# Fitting an antibody to a RelE/StbE family toxin

How can a binder cover greasy side chains when charged ones crowd around them? That is the problem posed by the RelE/StbE family addiction module toxin from Treponema pedis, where lysines, arginines and glutamate border hydrophobic residues on helices and strands. All structures and binding outcomes here are computed, not measured.

Target: MTVVLTNAAKKNLKALDKTAAKEIIKYLREIERLENPKIKGKSLKGNLSGLWRYRVMNYRILCRILEDKMIIYVIKIGHRKDVYSRIPVQV

Starting antibody Fv: VH: EVKLVESGPELKKPGETVKISCKASGFTFTDYRMNWVKQAPGKGLKWMGWINAYTGIPTYADDFKGRFAFSLETSASTAYLQINNLKNEDTATYFCARMDFWIDDSVYWGQGTTLTVSS VL: DIVMTQAPATLSVTPGDRVSLSCRASQSENVSVYWYQQKSHESPRLLLKYDGSLESGIPSRFSGSGSGSDFTLTINSVEPEDVGMYYCQNGNPLSPTFGGGTKLEIK

Modelled complex:
């Protein structure tokens, strides 16, 4: 799988504490190595249906997984208290 | 310090095969994708594709799906570009580059390998 | 693949001039650009990252602007050492295509 960060997700990542950002990058590199990226994380429900969520410490990584194209689009990265608000609709 | 050192110049004839190496140091080789970029004489930069250094799985730009192959020797922190059935149009400088576009958005280039294909 | 179009193809200027180089992407969504300088017989050198920030060691006379599909590299006061080729590149690992380049010359 190939992880691709949207412009918004890159901005989210740069705004984080350096230690947190490094752990999230390490996690995403591990996700790229998986044959099945869905063995970790969980699907979201309701108005966030179609999104996938990974968890790193107090942070969440919101993705759209395109299995047929072997792509994981990271659309938002943020603290668990904030990440679910104002989700970019288009990738 | 991050360094990418490419193999020396190549002079070939049409129909032959060339293998260009790119030896990496100063970073964890398997954490990154290694990109290849072609520059024909007097022309611009053309992205050829990349190889994931952990999985060994290459991705090729559309114009480079065919005679071009990316490979690795992970134990030597080395990426390879092989070009089969060489054509005159393959005459170019070939760069390897570390382009990862994440939090470390710096880009590191090899010095380039000049390939000349002539009759 | 996304197409990156640069203009002008060649720009001839006098030292001290303020110059702007154009880069246009074939789409407006999730486009970011990196800017490179390439001097004769050298590897490309990163000037500007996707957010307009300068790479370490790049003079402050270089700046980047733009959003959507239209991006600009500006050199506030051109110096003779700025002669060379300038490329934009899409900052997407799936289609990190380069523009055709702009040649900067000094009169």
């Amino acid at each position: 799988m190939t992880v691709v960060l949207t412009n918004a997700a890159k901005k989210n990542l740069k705004a984080l504490d350096k230690t947190a950002a490094k752990e999230i990058i390490k996690y995403l590199r591990e996700i790229e190595r998986l044959e099945n990226p869905k063995i970790k994380g969980k699907s979201l429900k309701g108005n966030l249906s179609g999104l996938w969520r990974y968890r790193v410490m107090n942070y969440r990584i919101l993705c759209r997984i395109l299995e047929d194209k072997m792509i994981i689009y990271v659309i938002k990265i943020g603290h668990r208290k904030d990440v679910y608000s104002r989700i970019p609709v288009q990738v | 310090e991050v360094k990418l050192v490419e193999s020396g110049p190549e002079l070939k004839k049409p129909g032959e095969t060339v293998k260009i190496s790119c030896k990496a140091s100063g970073f964890t080789f398997t954490d990154y994708r290694m990109n290849w970029v072609k520059q024909a004489p007097g022309k611009g930069l053309k992205w050829m594709g990349w190889i994931n250094a952990y999985t060994g799985i290459p991705t090729y730009a559309d114009d480079f799906k065919g005679r071009f192959a990316f490979s690795l020797e992970t134990s030597a922190s080395t990426a390879y570009l092989q070009i089969n059935n060489l054509k005159n149009e393959d005459t170019a400088t070939y760069f390897c580059a570390r382009m990862d576009f994440w939090i470390d958005d710096s880009v590191y280039w090899g010095q380039g390998t000049t390939l000349t294909v002539s009759s | 693949d996304i197409v990156m179009t640069q203009a002008p193809a060649t720009l001839s200027v006098t030292p001290g001039d303020r110059v702007s180089l154009s880069c246009r992407a074939s789409q407006s969504e999730n486009v970011s650009v990196y800017w490179y300088q390439q001097k004769s017989h050298e590897s490309p050198r990163l000037l500007l990252k996707y957010d307009g920030s300068l790479e370490s060691g790049i003079p402050s006379r270089f700046s980047g602007s733009g959003s959507g599909s239209d991006f600009t590299l500006t050199i506030n006061s051109v110096e003779p050492e700025d002669v060379g080729m300038y490329y934009c590149q899409n900052g997407n690992p799936l289609s990190p295509t380069f523009g055709g380049g702009t040649k900067l010359e000094i009169k």

Binder residues are marked HC (heavy chain) or LC (light chain), and unmarked residues are the target's. Numbering is sequential along each chain. Each candidate is made from the template, the best design so far.

## The heavy chain loops and the target helices

Q: HC Asp31 touches Arg29 and pairs with Arg33, while HC Trp102 in CDR-H3 covers Val3, Leu5, Ile25, Leu28 and Arg29. Does HC Asp31→Gln/Trp102→Glu reduce affinity?

A: Yes, predicted affinity falls sharply. No reliable pose emerges. Putting a charge on a hydrophobic patch is a likely cause, though the lost salt bridge may contribute.

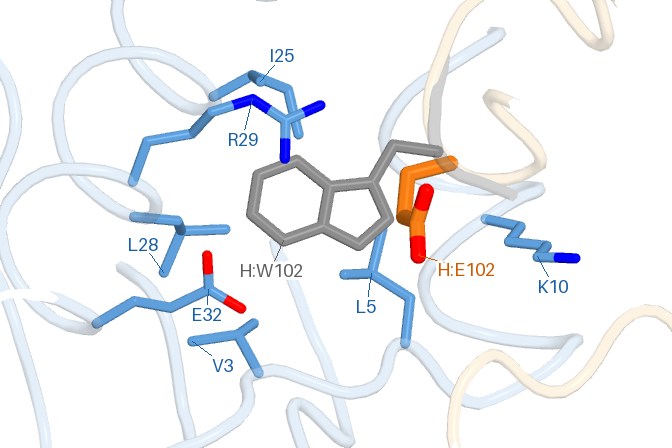
HC Trp102→Glu near Val3, Leu5, Ile25 and Leu28, with the old side chain gray, the new orange and target residues blue. Dashes in these pictures mark polar contacts in a single prediction; only those that persist from model to model count as bonds in the text.

Q: HC Tyr54 in CDR-H2 rests against Arg33. What is the expected outcome of HC Tyr54→Asn?

A: Binding likely improves, and this becomes the template. Asparagine hydrogen-bonds to Glu32, Arg33 and the Arg29 backbone, while HC Asn52 gains a bond to Glu32. Nearby salt bridges rearrange. A compact amide that both donates and accepts hydrogen bonds seems to suit this charged stretch of helix.

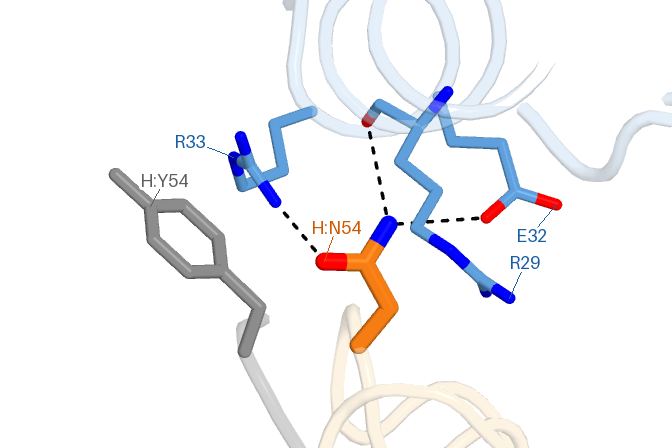
HC Tyr54→Asn beside Arg29, Glu32 and Arg33.

Q: HC Asn54 holds that network, HC Ile103 touches Ile25, and LC Glu29 has no stable partner. How does HC Asn54→Ser/Ile103→Glu/LC Glu29→Asp look?

A: Poor; modelled binding deteriorates. Serine only grazes Glu32 and Arg33, and the new glutamate lies against Leu13 and Ile25. Lost hydrogen bonds, a charge among hydrocarbons, or both could be responsible.

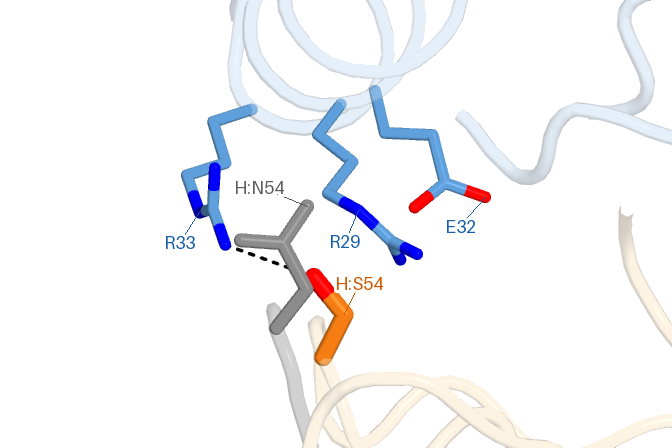
HC Asn54→Ser beside Arg29, Glu32 and Arg33.

Q: HC Thr55 touches Glu32, and HC Asp105 pairs with Lys14. If built, would HC Thr55→Ala/Asp105→Ile beat the template?

A: Probably not; they are predicted to be even, so the template stays. Alanine brushes Met1 and Glu32, and isoleucine finds no lasting contact. The Lys14 salt bridge appears dispensable.

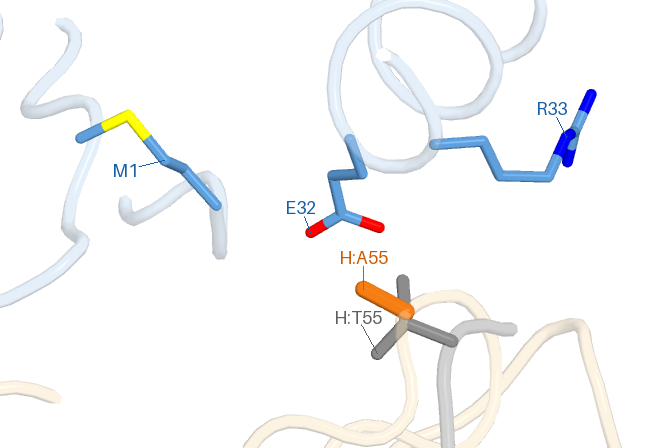
HC Thr55→Ala near Met1, Glu32 and Arg33.

Q: The HC Phe101 backbone hydrogen-bonds to Lys10, and HC Ile103 touches Ile25. Is HC Phe101→Tyr/Ile103→Leu harmful or helpful?

A: Helpful, by prediction, and both mutations are kept. Leucine reaches Leu13 and Lys14 as well as Ile25, while tyrosine only skims Lys10 and HC Arg33 loses its salt bridge to Glu32. Broader hydrophobic packing may explain the gain, but neither mutation is tested alone.

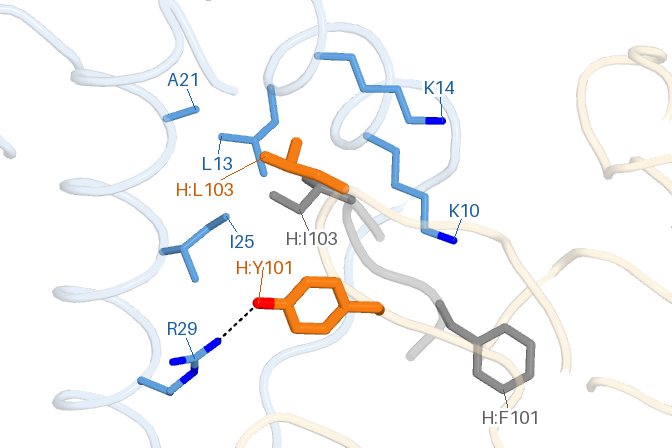
HC Phe101→Tyr/Ile103→Leu near Lys10, Leu13, Lys14 and Ile25.

## CDR-L1 and the heavy chain contacts

Q: HC Thr55 touches Glu32, HC Trp102 covers the hydrophobic patch, and LC Asn30 grazes Asn7 and Tyr73. Weaker or stronger: the binder with HC Thr55→Val/Trp102→Tyr/LC Asn30→Asp?

A: Stronger, as modelled, and all three enter the template. Valine contacts Glu32 and Arg33. Tyrosine keeps a ring on the patch, trading Arg29 for Leu13. Aspartate meets Thr6 and Gln90 and hydrogen-bonds to the Asn7 and Ala8 backbone, plausibly capping the start of that helix. The credit cannot be divided.

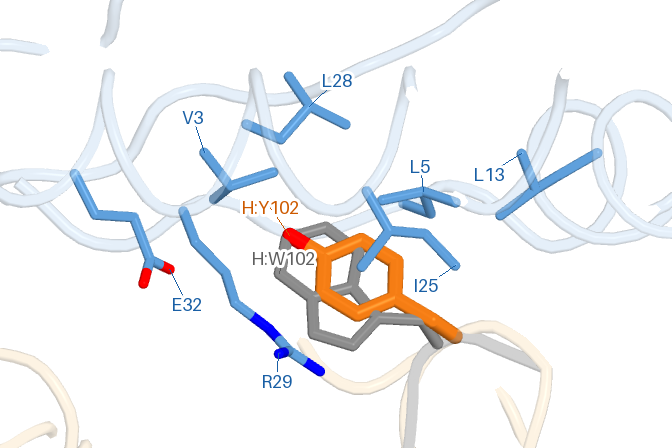
HC Trp102→Tyr among Val3, Leu5, Leu13, Ile25 and Leu28.

Q: LC Glu29 now brushes Val89 and Gln90. Does LC Glu29→Gly reduce affinity?

A: No, computed affinity seems steady, and the template stays. Glycine makes no persistent contact, suggesting that the glutamate contributes little.

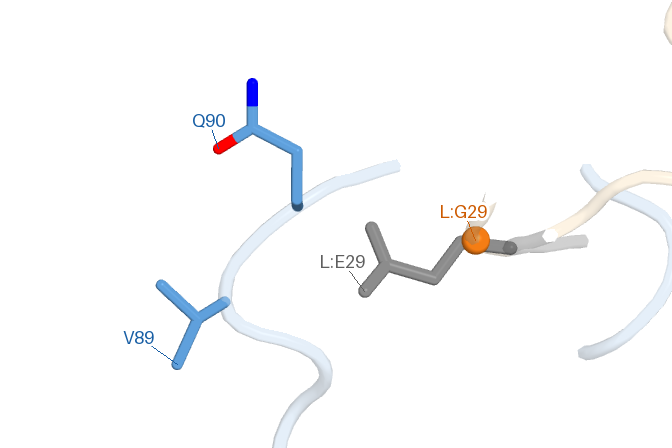
LC Glu29→Gly near Val89 and Gln90.

Q: HC Tyr102 covers the patch, LC Tyr34 grazes Lys10, and LC Leu94 in CDR-L3 lies on Val4, Ile71 and Tyr73. What is expected of HC Tyr102→Lys/LC Tyr34→Gly/Leu94→Arg?

A: Binding is likely much impaired. The complex cannot be placed reliably, perhaps because two hydrophobic contacts become positive charges facing an already basic site.

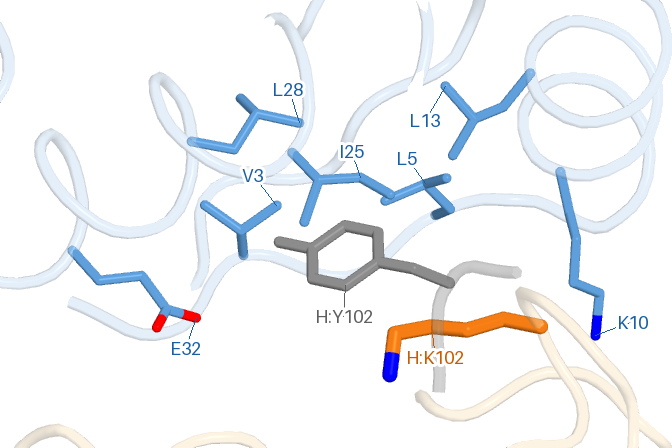
HC Tyr102→Lys, laid onto the template's pose, near Val3, Leu5, Leu13 and Ile25.

Q: HC Asp31 pairs with Arg29, HC Val55 contacts Glu32 and Arg33, and LC Ser32 hydrogen-bonds to Asn7. How does HC Asp31→Leu/Val55→Lys/LC Ser32→Asn look?

A: Very poor; predicted binding deteriorates greatly. The pose shifts. Leucine touches Arg29 without a salt bridge, lysine lies against Arg33 and bonds to the Leu34 backbone, and asparagine retains the Asn7 bond. Removing an acid and adding a base near two arginines is probably unfavorable.

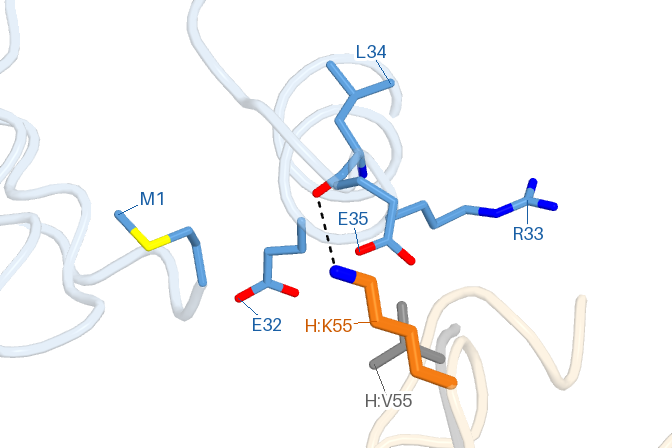
HC Val55→Lys near Glu32, Arg33 and Leu34, with the template laid onto the new pose.

Q: LC Glu29 sits at the rim, skimming Val89 and Gln90. Would LC Glu29→Asp beat the template?

A: Probably not; they are modelled as even, and the mutation is not kept. Aspartate only brushes Gln90, again suggesting a tolerant position.

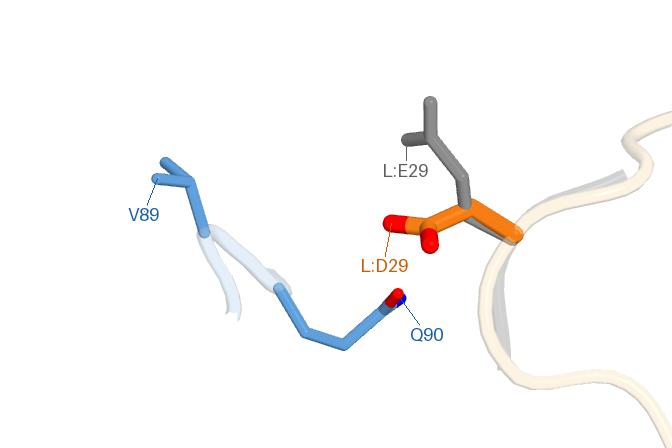
LC Glu29→Asp near Val89 and Gln90.

Q: HC Tyr102 and HC Leu103 share Leu13 and Ile25 among their contacts, and LC Ser32 bonds to Asn7. Is HC Tyr102→Ile/Leu103→Asp/LC Ser32→Leu harmful or helpful?

A: Harmful, the prediction suggests. Both new HC residues reach only Ile25, and the LC leucine rests on Asn7 and Lys11 without the hydrogen bond. Thinner coverage of the patch is a likely cost.

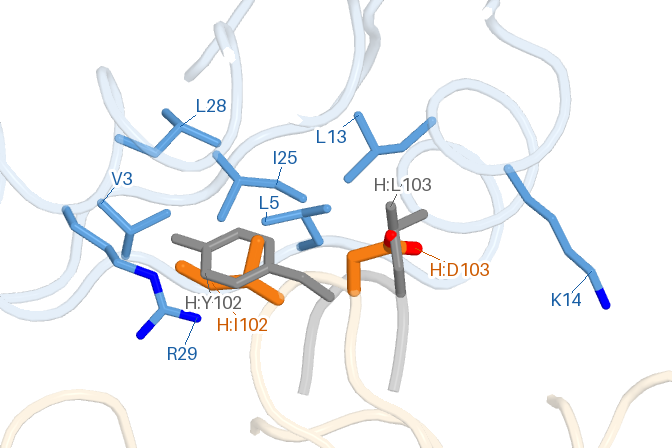
HC Tyr102→Ile/Leu103→Asp near Leu5, Leu13, Lys14 and Ile25.

## The target's N-terminal segment and its neighbors

Q: HC Arg33 in CDR-H1 hydrogen-bonds to the Val3 backbone. Weaker or stronger: the binder with HC Arg33→Lys?

A: Neither, by prediction, so the template stays. Lysine leans on Thr2, and LC Pro93 gains contact with Leu5. The backbone bond appears replaceable.

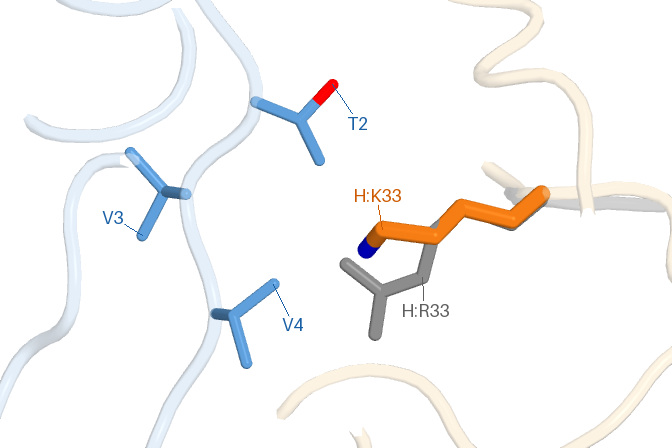
HC Arg33→Lys beside Thr2, Val3 and Val4.

Q: HC Arg33 bonds to Val3, while HC Val55 contacts the target's Glu32 and Arg33. Does HC Arg33→Phe/Val55→Thr reduce affinity?

A: Yes, computed affinity seems to decrease. Phenylalanine touches Thr2, threonine keeps only Glu32, and HC Asp31 loses its packing against Arg29. Since lysine also gives up the Val3 bond without penalty, the ring's bulk, the lost charge or the reduced packing are likelier causes.

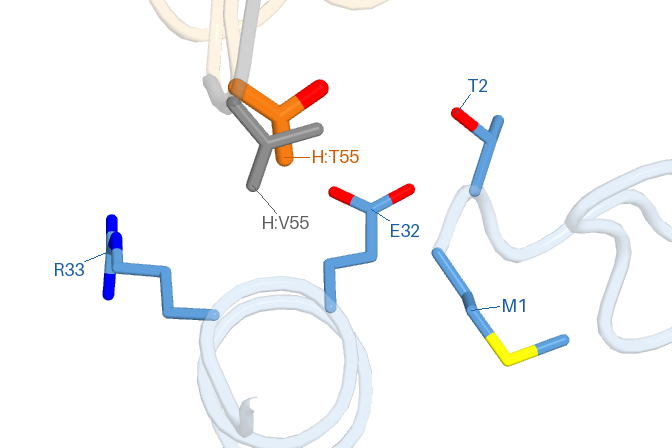
HC Val55→Thr near the target's Met1, Glu32 and Arg33.

Q: HC Ile57 rests on Met1, and LC Tyr34 grazes Lys10. What is the expected outcome of HC Ile57→Leu/LC Tyr34→His?

A: Likely comparable to the template, which stays. Leucine preserves the Met1 contact, and histidine gives up one that is probably too faint to matter.

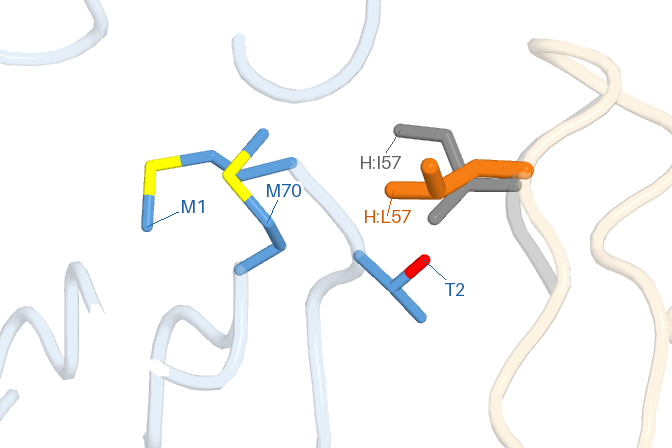
HC Ile57→Leu near Met1, Thr2 and Met70.

Q: HC Asp100 in CDR-H3 forms a salt bridge with Lys10. How does HC Asp100→Glu look?

A: Unremarkable, with predicted binding unchanged and the template retained. The bridge survives, presumably because the flexible lysine accommodates either acid.

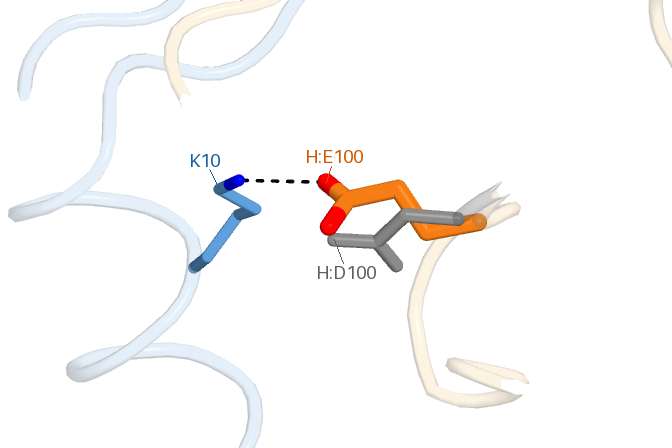
HC Asp100→Glu beside Lys10.

## CDR-H2 and CDR-L3

Q: HC Trp50 touches Val4, HC Val55 contacts Glu32 and Arg33, and LC Leu94 spans Val4, Ile71 and Tyr73. Would HC Trp50→Phe/Val55→Arg/LC Leu94→Ile beat the template?

A: Probably not; it is predicted to fall far short. Phenylalanine moves to Thr2, and isoleucine also loses Val4. Arginine lies against Arg33 and bonds to the Leu34 backbone, while the HC Asn54 hydrogen bonds disappear. As with lysine, a long cation here may disturb the fit, though its effect is not isolated.

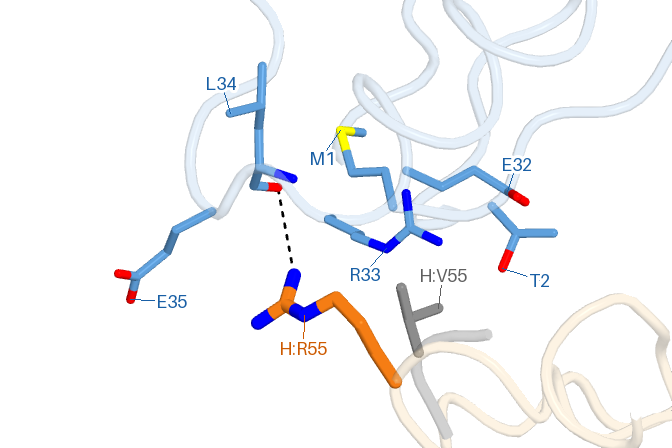
HC Val55→Arg near Glu32, Arg33 and Leu34.

Q: HC Asn54 bonds to Arg29, Glu32 and Arg33, and LC Leu94 lies across the strands at Val4, Ile71 and Tyr73. Is HC Asn54→Ile/LC Leu94→Trp harmful or helpful?

A: Very harmful, as modelled. Isoleucine touches the same residues without hydrogen bonds, and tryptophan trades Val4 for Lys69. New bonds from HC Tyr101 and HC Tyr102 to Glu32 apparently cannot compensate.

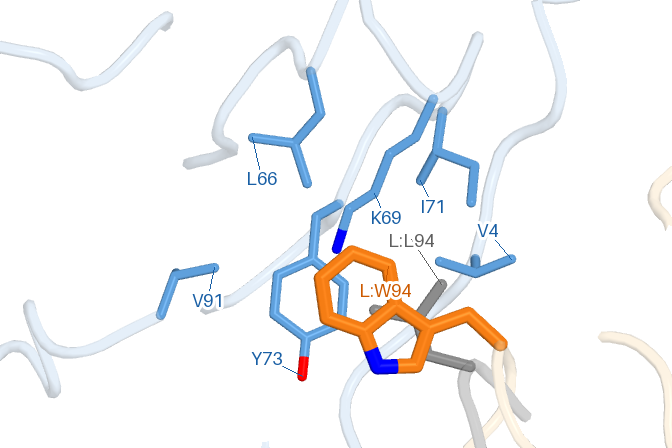
LC Leu94→Trp near Val4, Lys69, Ile71 and Tyr73.

Q: HC Asp31 pairs with Arg29, HC Asn52 bonds to Thr2 and Glu32, and LC Leu94 covers the same strand residues. Weaker or stronger: the binder with HC Asp31→Met/Asn52→Leu/LC Leu94→Thr?

A: Much weaker, by prediction. In a shifted pose, methionine rests on Arg29 and Arg33, leucine scarcely reaches Glu32, and threonine touches Thr2 and Ile71. Losing polar anchors together with the Val4 packing plausibly unseats the binder.

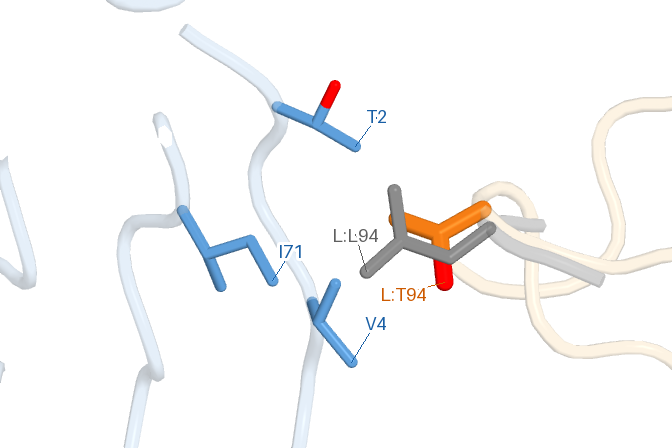
LC Leu94→Thr near Thr2, Val4 and Ile71, with the template laid onto the new pose.

## The whole interface

The best design carries HC Tyr54→Asn/Thr55→Val/Phe101→Tyr/Trp102→Tyr/Ile103→Leu/LC Asn30→Asp. It is predicted to bind far better than the starting antibody, with a confidently modelled interface.

Final sequence: VH: EVKLVESGPELKKPGETVKISCKASGFTFTDYRMNWVKQAPGKGLKWMGWINANVGIPTYADDFKGRFAFSLETSASTAYLQINNLKNEDTATYFCARMDYYLDDSVYWGQGTTLTVSS VL: DIVMTQAPATLSVTPGDRVSLSCRASQSEDVSVYWYQQKSHESPRLLLKYDGSLESGIPSRFSGSGSGSDFTLTINSVEPEDVGMYYCQNGNPLSPTFGGGTKLEIK

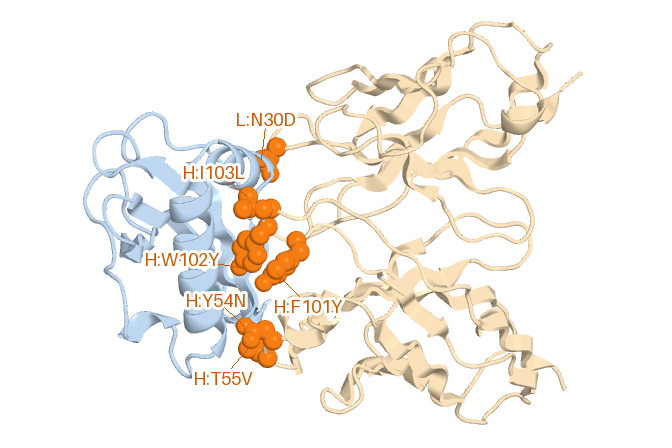
The final complex, with the target pale blue, the binder pale orange and side chains that differ from the start as orange spheres.

The predictions favor a hydrophobic center: an aromatic ring at HC 102 and leucine at HC 103, together covering Val3, Leu5, Leu13, Ile25 and Leu28. Beside it they favor compact hydrogen-bonding groups. Asparagine at HC 54 is the only gain traced to a single mutation. Support for HC Asp31, HC Asn52, HC Val55, LC Asp30 and LC Leu94 comes from contacts and combined mutations, so it is less certain.

LC 29 appears tolerant, as do conservative changes at HC 33, HC 57 and HC 100. The predictions argue against charges at HC 102 or HC 103, long cations at HC 55, removing the CDR-H2 amides or the HC 31 acid, and replacements at LC 94 that give up Val4.